# Fitting a minibinder to a mixed hydrophobic and polar surface

How does a small helical protein cover a patch of oily side chains while also satisfying the charges and exposed backbone groups beside it? Burying hydrophobic surface is generally favorable, but a polar group that loses its water needs a new partner. That is the problem at this site on the dinitrogenase iron-molybdenum cofactor biosynthesis domain-containing protein from Treponema sp.

The target sequence: MADKLVGFASLDGLAVDEHFGHAQYWQIYNFAGDAEFVETRKMPPVCGGSCSENFEPAYQLLKDCKALFVAKIGQSAAAYMLGKGLKVFEAAGSIDRLALAIKEQGLV

The starting design, a 76-residue minibinder: QNHLEEENEFEFLMASTFRNILAEWAEENGEDLEEVMRRIAQMSEAELERWLEENFGPSEQLFEYGLIFKRYLLRQ

In silico complex, binder last:
Amino acid sequence: MADKLVGFASLDGLAVDEHFGHAQYWQIYNFAGDAEFVETRKMPPVCGGSCSENFEPAYQLLKDCKALFVAKIGQSAAAYMLGKGLKVFEAAGSIDRLALAIKEQGLV
Amino acid sequence: QNHLEEENEFEFLMASTFRNILAEWAEENGEDLEEVMRRIAQMSEAELERWLEENFGPSEQLFEYGLIFKRYLLRQ
């Protein structure tokens, strides 16, 4: 059974609440079966104090994901991730609600 | 309205994301966004894929976003 991973930018593990450029914690869920929490991945923020627009480290951390959910994402970062083959969504709010919508609509 | 499949919440977000990417591209290239959108609405799917590849590099995901966006334009 192939994994269907989705990353949610979330500090507290309950809600998508982080801008892509400031996100330090990614909550990873597998949708191959029921939506199951897998792990939390940590990274330095892309724009922590210098907005170099180097998105490659984030991609390397998240490249096994099919889609990413963030509260906000700039157009350059979105274009970069899409160019690497990841879907990106600006959708703040409850991870539980988003997970239900992902399953119901067959996103992954 | 044509016979395209009913949109879902994620397809709406994809179309919105593509529009924002396109708006930035248009500004950077000194083009009017509404004119660029009109050109995209008139492109075939193959023409859109080539245009996106030329301007953003090859990407199946960006192409999918572009097709969804084009569908929104044609719903007018």

All structures and binding effects here are computed estimates that only experiments could confirm.

At the start, the binder's helix 1 runs from a hydrophobic patch around target Phe89 to target Gln75, while helix 4 lies against target Leu82 and Lys87. Each mutant is made from, and compared with, the best design so far, called the working design.

## N20D/I21V/L62Q/Y65F

With N20D/I21V/L62Q/Y65F, predicted binding deteriorates sharply relative to the starting design. In the original binder, Asn20 rests on target Gln75, Ile21 on target Ala78 and Ala79, and both Leu62 and Tyr65 on target Leu82. Tyr65 also hydrogen bonds to the backbone of target Val88.

The mutant has no reliable bound structure. Making position 62 polar and removing the tyrosine hydroxyl are plausible costs, but the four swaps cannot be separated. The starting design stays.

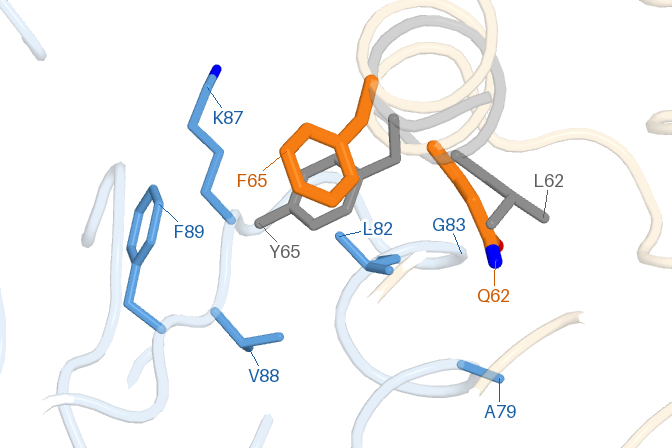
Y65F/L62Q laid onto the earlier pose near target Leu82, Lys87 and Val88, with old side chains gray, new ones orange and target residues blue. Throughout, dashed lines are the polar contacts of just the one model drawn; the discussion ignores those that don't recur across predictions.

## F10L/L13V/I21V/E64I

F10L/L13V/I21V/E64I is expected to lower affinity greatly. Binder Phe10 normally nestles among target Phe69, Phe89, Ala101, Ile102, Gln105 and Leu107, and binder Leu13 helps cover that same Phe89. On helix 4, Glu64 forms a salt bridge with target Lys87.

Shrinking three hydrophobic side chains while removing a charge pair probably leaves too little grip, and no dependable pose emerges. The swaps are dropped.

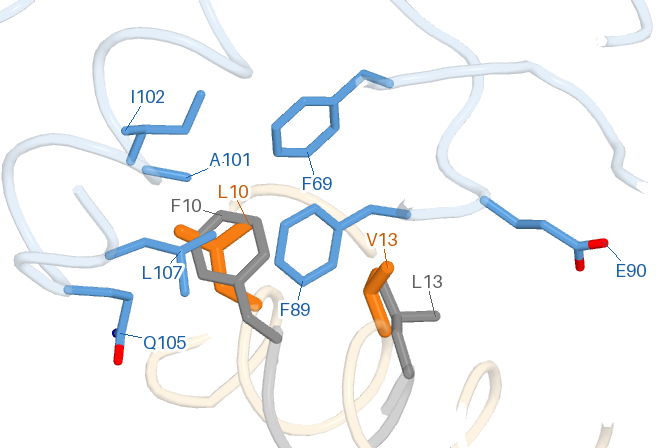
F10L/L13V near target Phe69, Phe89, Ile102 and Leu107.

## E6F/E28D

Computed affinity following E6F/E28D turns out higher. Glu28, on binder helix 1, has no stable partner on the target, whereas Asp28 hydrogen bonds to target Gln75. The shorter side chain may position its carboxylate better. Binder position 6, in a loop, makes no lasting contact before or after.

Elsewhere, binder Leu13 gains target Ala91, binder Phe56 meets target Ala79, and binder Thr17 hydrogen bonds to the backbone of target Glu90. Neither swap is tested alone, and both enter the working design.

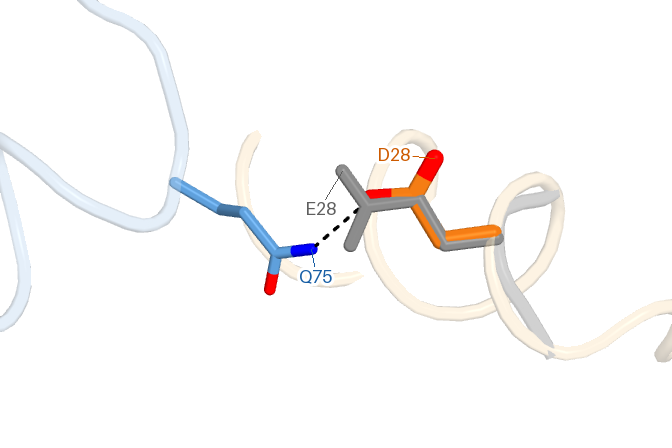
E28D beside target Gln75, with the old binder laid onto the new pose.

## M14F/N20Y

Binding after M14F/N20Y is predicted, tentatively, to be much reduced. On helix 1 of the working design, Met14 lies against target Phe89 and Asn20 now hydrogen bonds to target Glu90. Rigid aromatic rings may not fit where a flexible chain and a small amide sit, though the mutant's placement is too uncertain to tell. Neither swap is kept.

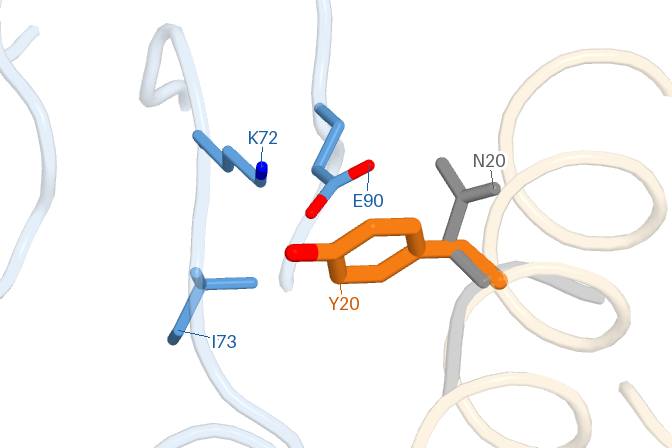
N20Y laid onto the earlier pose near target Lys72, Ile73 and Glu90.

## T17F/E24T/Q61N/E64D

With T17F/E24T/Q61N/E64D, modelled binding falls far below that of the working design, which stays. All four original binder residues make polar contacts: Thr17 and Glu24 with the backbone of target Glu90 and Gln75 respectively, and Gln61 and Glu64 with target Lys87.

The mutant cannot be placed with confidence. Phenylalanine has no hydroxyl to offer, and the other three replacements may be too short to reach their partners.

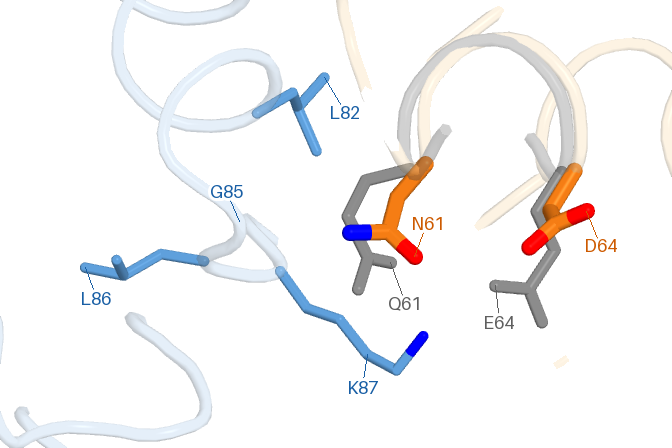
Q61N/E64D laid onto the earlier pose near target Leu82, Gly85 and Lys87.

## W25E/E64Q

W25E/E64Q is expected to lower affinity. Trp25, on binder helix 1, only grazes target Gln75, and Glu25 gains a hydrogen bond there. However, neutral Gln64 gives up the salt bridge to target Lys87, binder Gln61 loses its hydrogen bond to that lysine, and binder Phe56 leaves target Ala79. The losses seem to outweigh the gain, and the mutant is set aside.

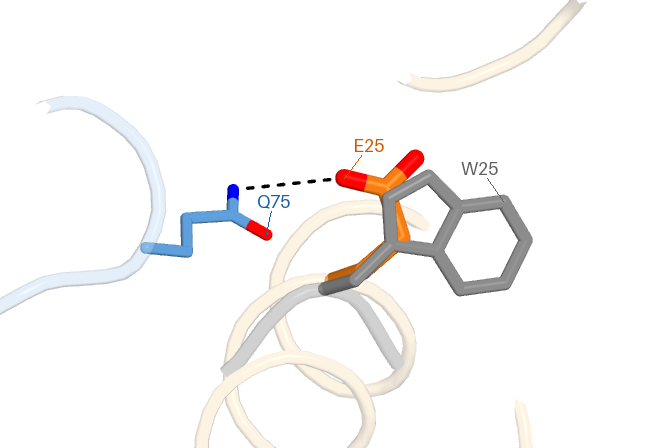
W25E beside target Gln75.

## S59N/Y65G

Predicted affinity following S59N/Y65G turns out far lower. Both original residues engage the target's backbone: Ser59, in a binder loop, hydrogen bonds to target Leu82, and Tyr65 to target Val88. Glycine removes the tyrosine's ring and hydroxyl and tends to loosen helices. That could explain the lack of a trustworthy pose, although Asn59 may contribute. The working design stands.

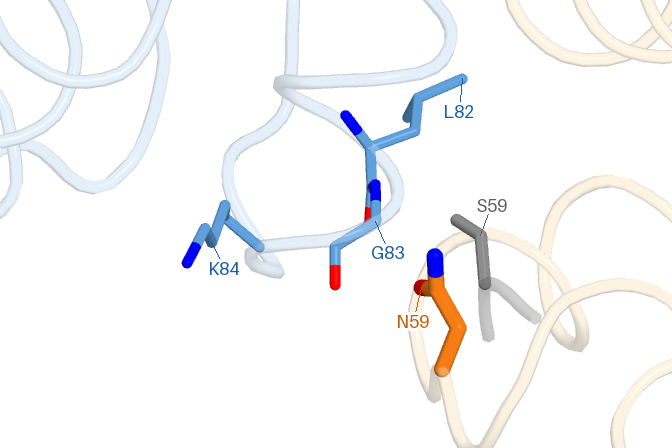
S59N near target Leu82, Gly83 and Lys84.

## N8T/F12R/E45D/Q61P

Modelled binding after N8T/F12R/E45D/Q61P appears reduced. In the binder's opening loop, Thr8 keeps Asn8's packing against target Gln105 and adds a hydrogen bond. Pro61 still touches target Gly85 but lacks Gln61's contacts with target Leu82 and Lys87. Binder positions 12 and 45 have no lasting target contact either way.

Helix 1 also trades contacts, losing some at target Glu90 and Ala91 and gaining others at target Gln75, Ser76 and Ala79. No single cause stands out, and the swaps are discarded.

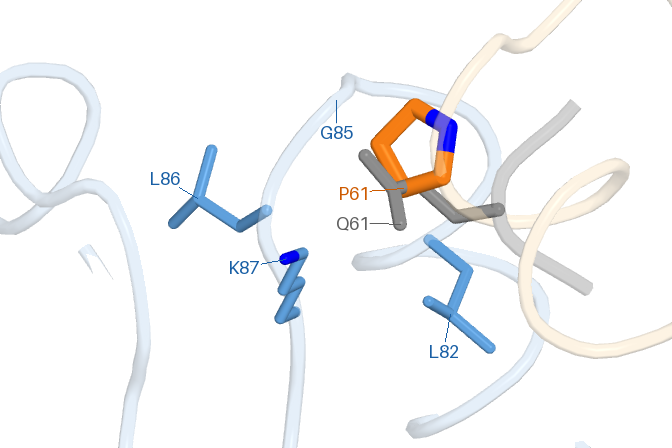
Q61P near target Leu82, Gly85 and Lys87.

## I21V/E24H

With I21V/E24H, predicted binding deteriorates severely. Binder Ile21 spans target Gln75 and Ala78, but the smaller valine reaches only the glutamine. His24 also touches target Gln75, yet loses Glu24's hydrogen bond to its backbone and the packing against target Gly74. This stretch of helix 1 seems to need both reach and a well-placed hydrogen bond acceptor. The original residues stay.

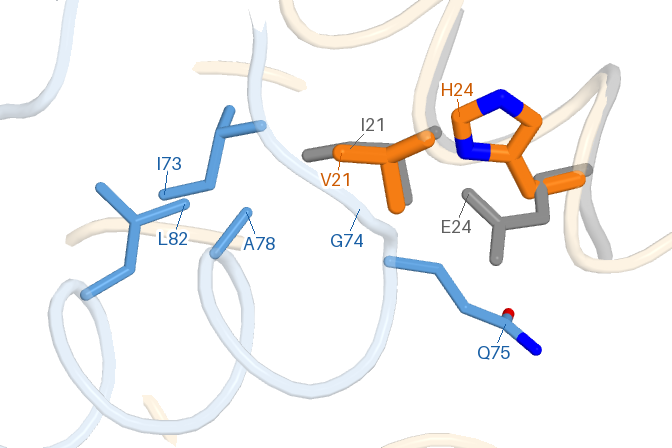
I21V/E24H near target Gly74, Gln75 and Ala78.

## F10L/E24A

F10L/E24A is expected to weaken binding. Binder Leu10 keeps target Ala101, Gln105 and Leu107, and its backbone hydrogen bonds to that glutamine, but it misses target Phe69, Phe89 and Ile102. Leucine apparently underfills the space the ring occupies. Ala24 meanwhile loses the bond to the backbone of target Gln75, so the cost may be shared. Neither swap carries forward.

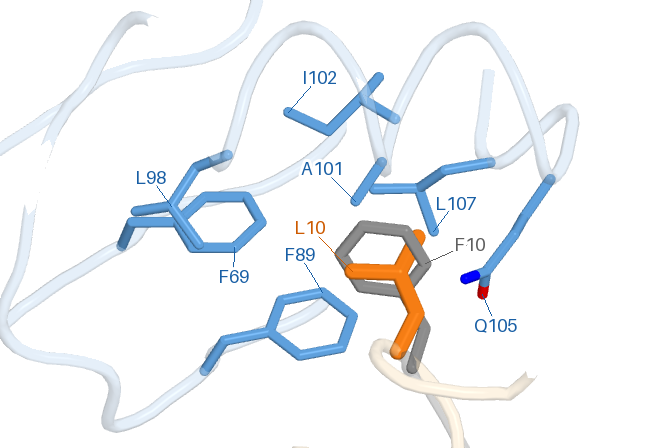
F10L among target Phe69, Phe89, Ala101, Ile102, Gln105 and Leu107.

## N8T/Q61P

Computed affinity following N8T/Q61P turns out essentially unchanged, and the working design is retained. Again binder Thr8 adds a hydrogen bond to target Gln105, Pro61 touches only target Gly85, and helix 1 trades contacts, so gains may offset losses.

By comparison, the earlier drop with N8T/F12R/E45D/Q61P points to F12R, E45D or both, perhaps acting through the binder's own structure.

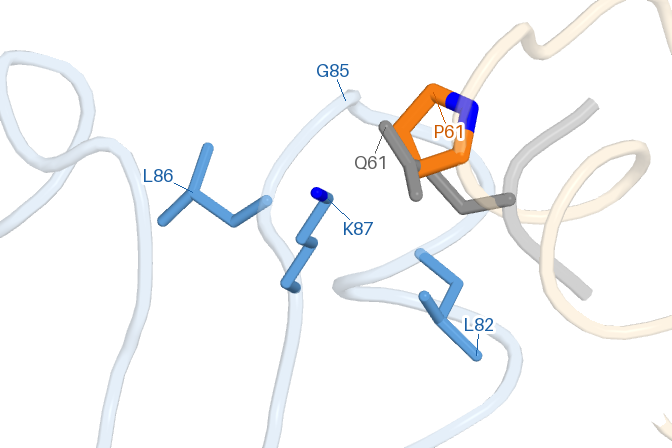
Q61P alongside target Leu82, Gly85, Leu86 and Lys87.

## N8T/E24D/E45D/G66A

The tentative prediction after N8T/E24D/E45D/G66A is reduced binding. Binder Asp24 keeps the charge of Glu24 but loses target Gly74 and the bond to the backbone of target Gln75. Binder Asp28 loses its hydrogen bond too. Thr8 still lies against target Gln105, and binder positions 45 and 66 make no stable target contact. Lost reach at position 24 is a reasonable but unproven explanation. The mutant is dropped.

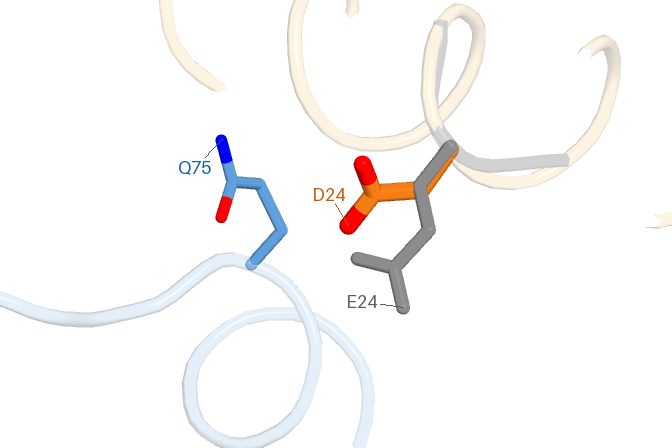
E24D beside target Gln75, with the old binder laid onto the new pose.

## N8F/L62E

With N8F/L62E, modelled binding deteriorates steeply. Where binder Asn8 rests only on target Gln105, Phe8 spreads over target Ala91, Arg97, Leu98 and Ala101. The salt bridge to target Arg97 passes from binder Glu9 to Glu7, and binder Glu9 and Asp28 lose hydrogen bonds.

On helix 4, Glu62 puts a charged side chain against hydrophobic target Leu82, where a leucine sat. Stripping water from that carboxylate may cost more than the new packing repays. Both swaps are left behind.

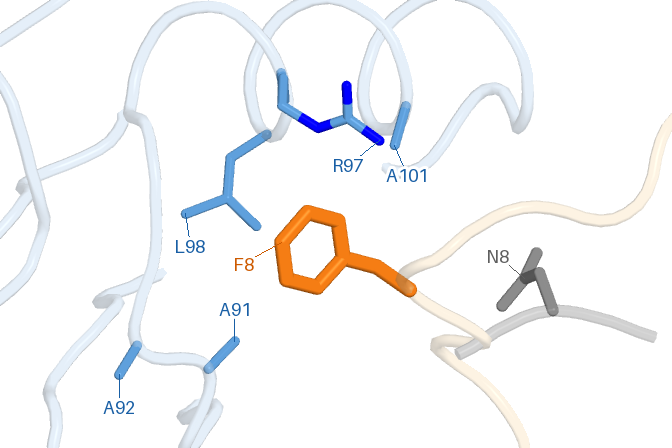
N8F near target Ala91, Arg97, Leu98 and Ala101, with the old binder laid onto the new pose.

## L13V/E24I

L13V/E24I is expected to cut affinity substantially, so the working design stays. Binder Leu13 covers target Phe89 and Ala91, which valine may struggle to reach, and an isoleucine side chain cannot replace Glu24's hydrogen bond. Both newcomers are also beta-branched, a shape less comfortable in helices. Without a reliable pose, these remain inferences.

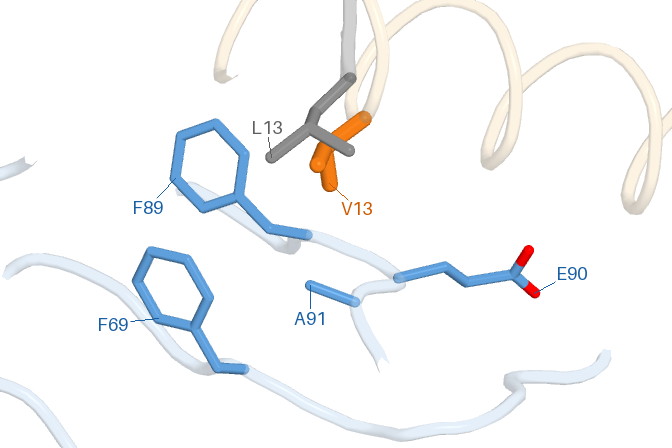
L13V near target Phe69, Phe89, Glu90 and Ala91.

## A41L/Q42A/N55R/Y72W

Predicted affinity following A41L/Q42A/N55R/Y72W turns out higher. Binder positions 41 and 42 lie on helix 2, position 55 on helix 3 and position 72 on helix 4, and none holds a target contact before or after. The one gain is that binder Trp25 settles against target Gln75.

The contacts do little to explain this result, though steadier helices are a possibility. All four swaps join the working design.

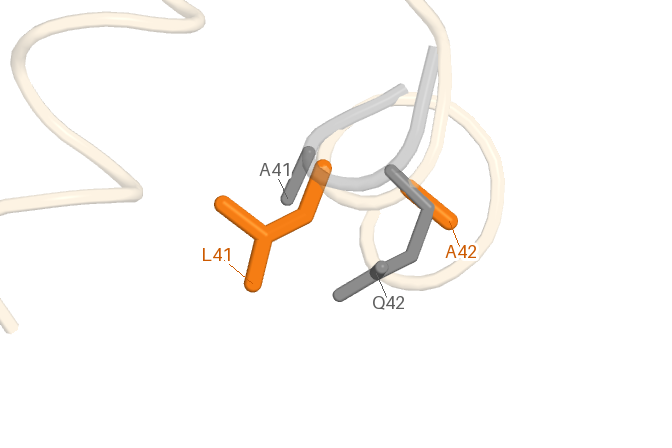
A41L/Q42A, with no target residue close enough to be drawn.

## Q1H/Q61D

Computed binding after Q1H/Q61D looks about unchanged. Binder Asp61 exchanges Gln61's hydrogen bonds and its packing against target Leu82 and Gly85 for packing and a salt bridge with target Lys87, apparently an even trade. Binder Ser59 gains packing against target Leu82, binder Phe10 loses target Phe89, and position 1 stays uninvolved. The swaps are not adopted.

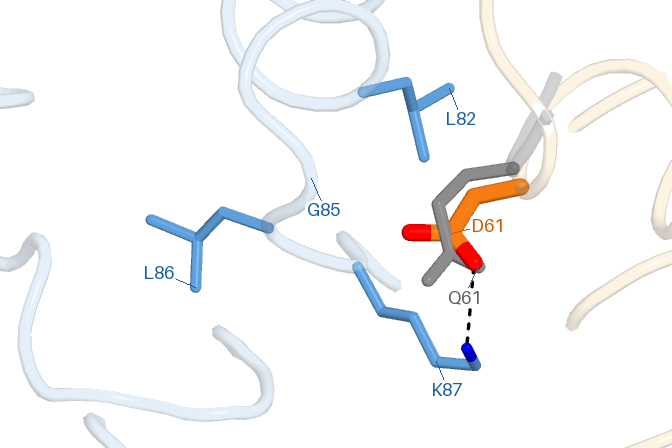
Q61D near target Leu82, Gly85 and Lys87.

## F56I/P58R

With F56I/P58R, predicted binding deteriorates greatly. Phe56, on binder helix 3, leans on target Ala79, whereas isoleucine only brushes it and target Gln75. Binder position 58 skims target Gly83 as either residue. These modest changes hardly explain so large a drop, though losing proline may loosen the loop before helix 4. The mutant is rejected.

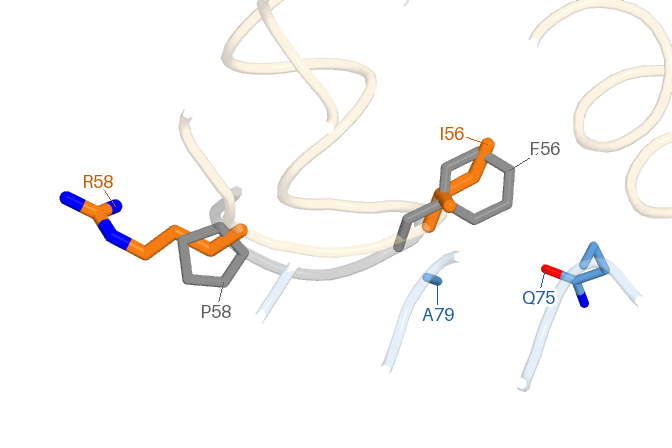
F56I/P58R near target Gln75 and Ala79.

## The final design

The best design overall carries E6F/E28D/A41L/Q42A/N55R/Y72W. It has a confidently modelled interface and is predicted to bind far better than the start.

Its sequence: QNHLEFENEFEFLMASTFRNILAEWAEDNGEDLEEVMRRILAMSEAELERWLEERFGPSEQLFEYGLIFKRWLLRQ

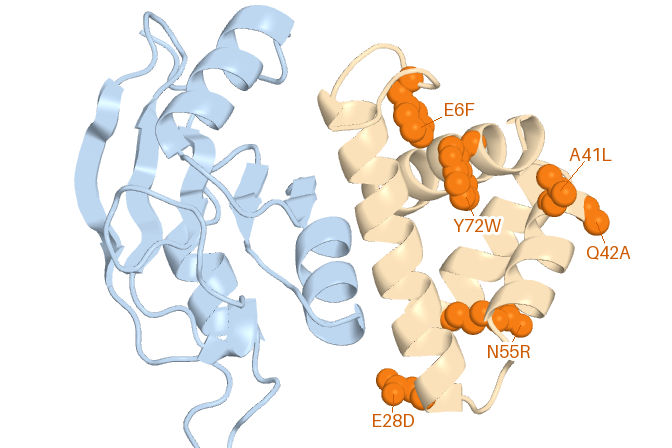
The final complex, with the target pale blue, the binder pale orange and side chains that differ from the start as orange spheres.

## What this target wants from a binder

Because the swaps come in groups, lessons about single positions are inferences. The predictions favor a well-filled hydrophobic face: an aromatic ring at binder position 10, with Leu13 and Met14 beside it, over target Phe89, and binder Ile21 against target Ala78. They also favor binder Phe56 on target Ala79, and binder Leu62 and Tyr65 on target Leu82.

Around that face, they favor polar groups of suitable length. Binder Thr17, Glu24, Ser59 and Tyr65 hydrogen bond to the target's backbone, while binder Asn20, Asp28 and Glu64 pair with target Glu90, Gln75 and Lys87 respectively. Binder position 61 is more forgiving, with proline and aspartate each appearing in a mutant that holds level.

The predictions argue against trimming the hydrophobic side chains, putting rings at binder positions 14, 17 and 20, making position 62 polar, and shortening or neutralizing Glu24 or Glu64. Positions away from the target deserve care too, since swaps there accompany both gains and losses in predicted binding.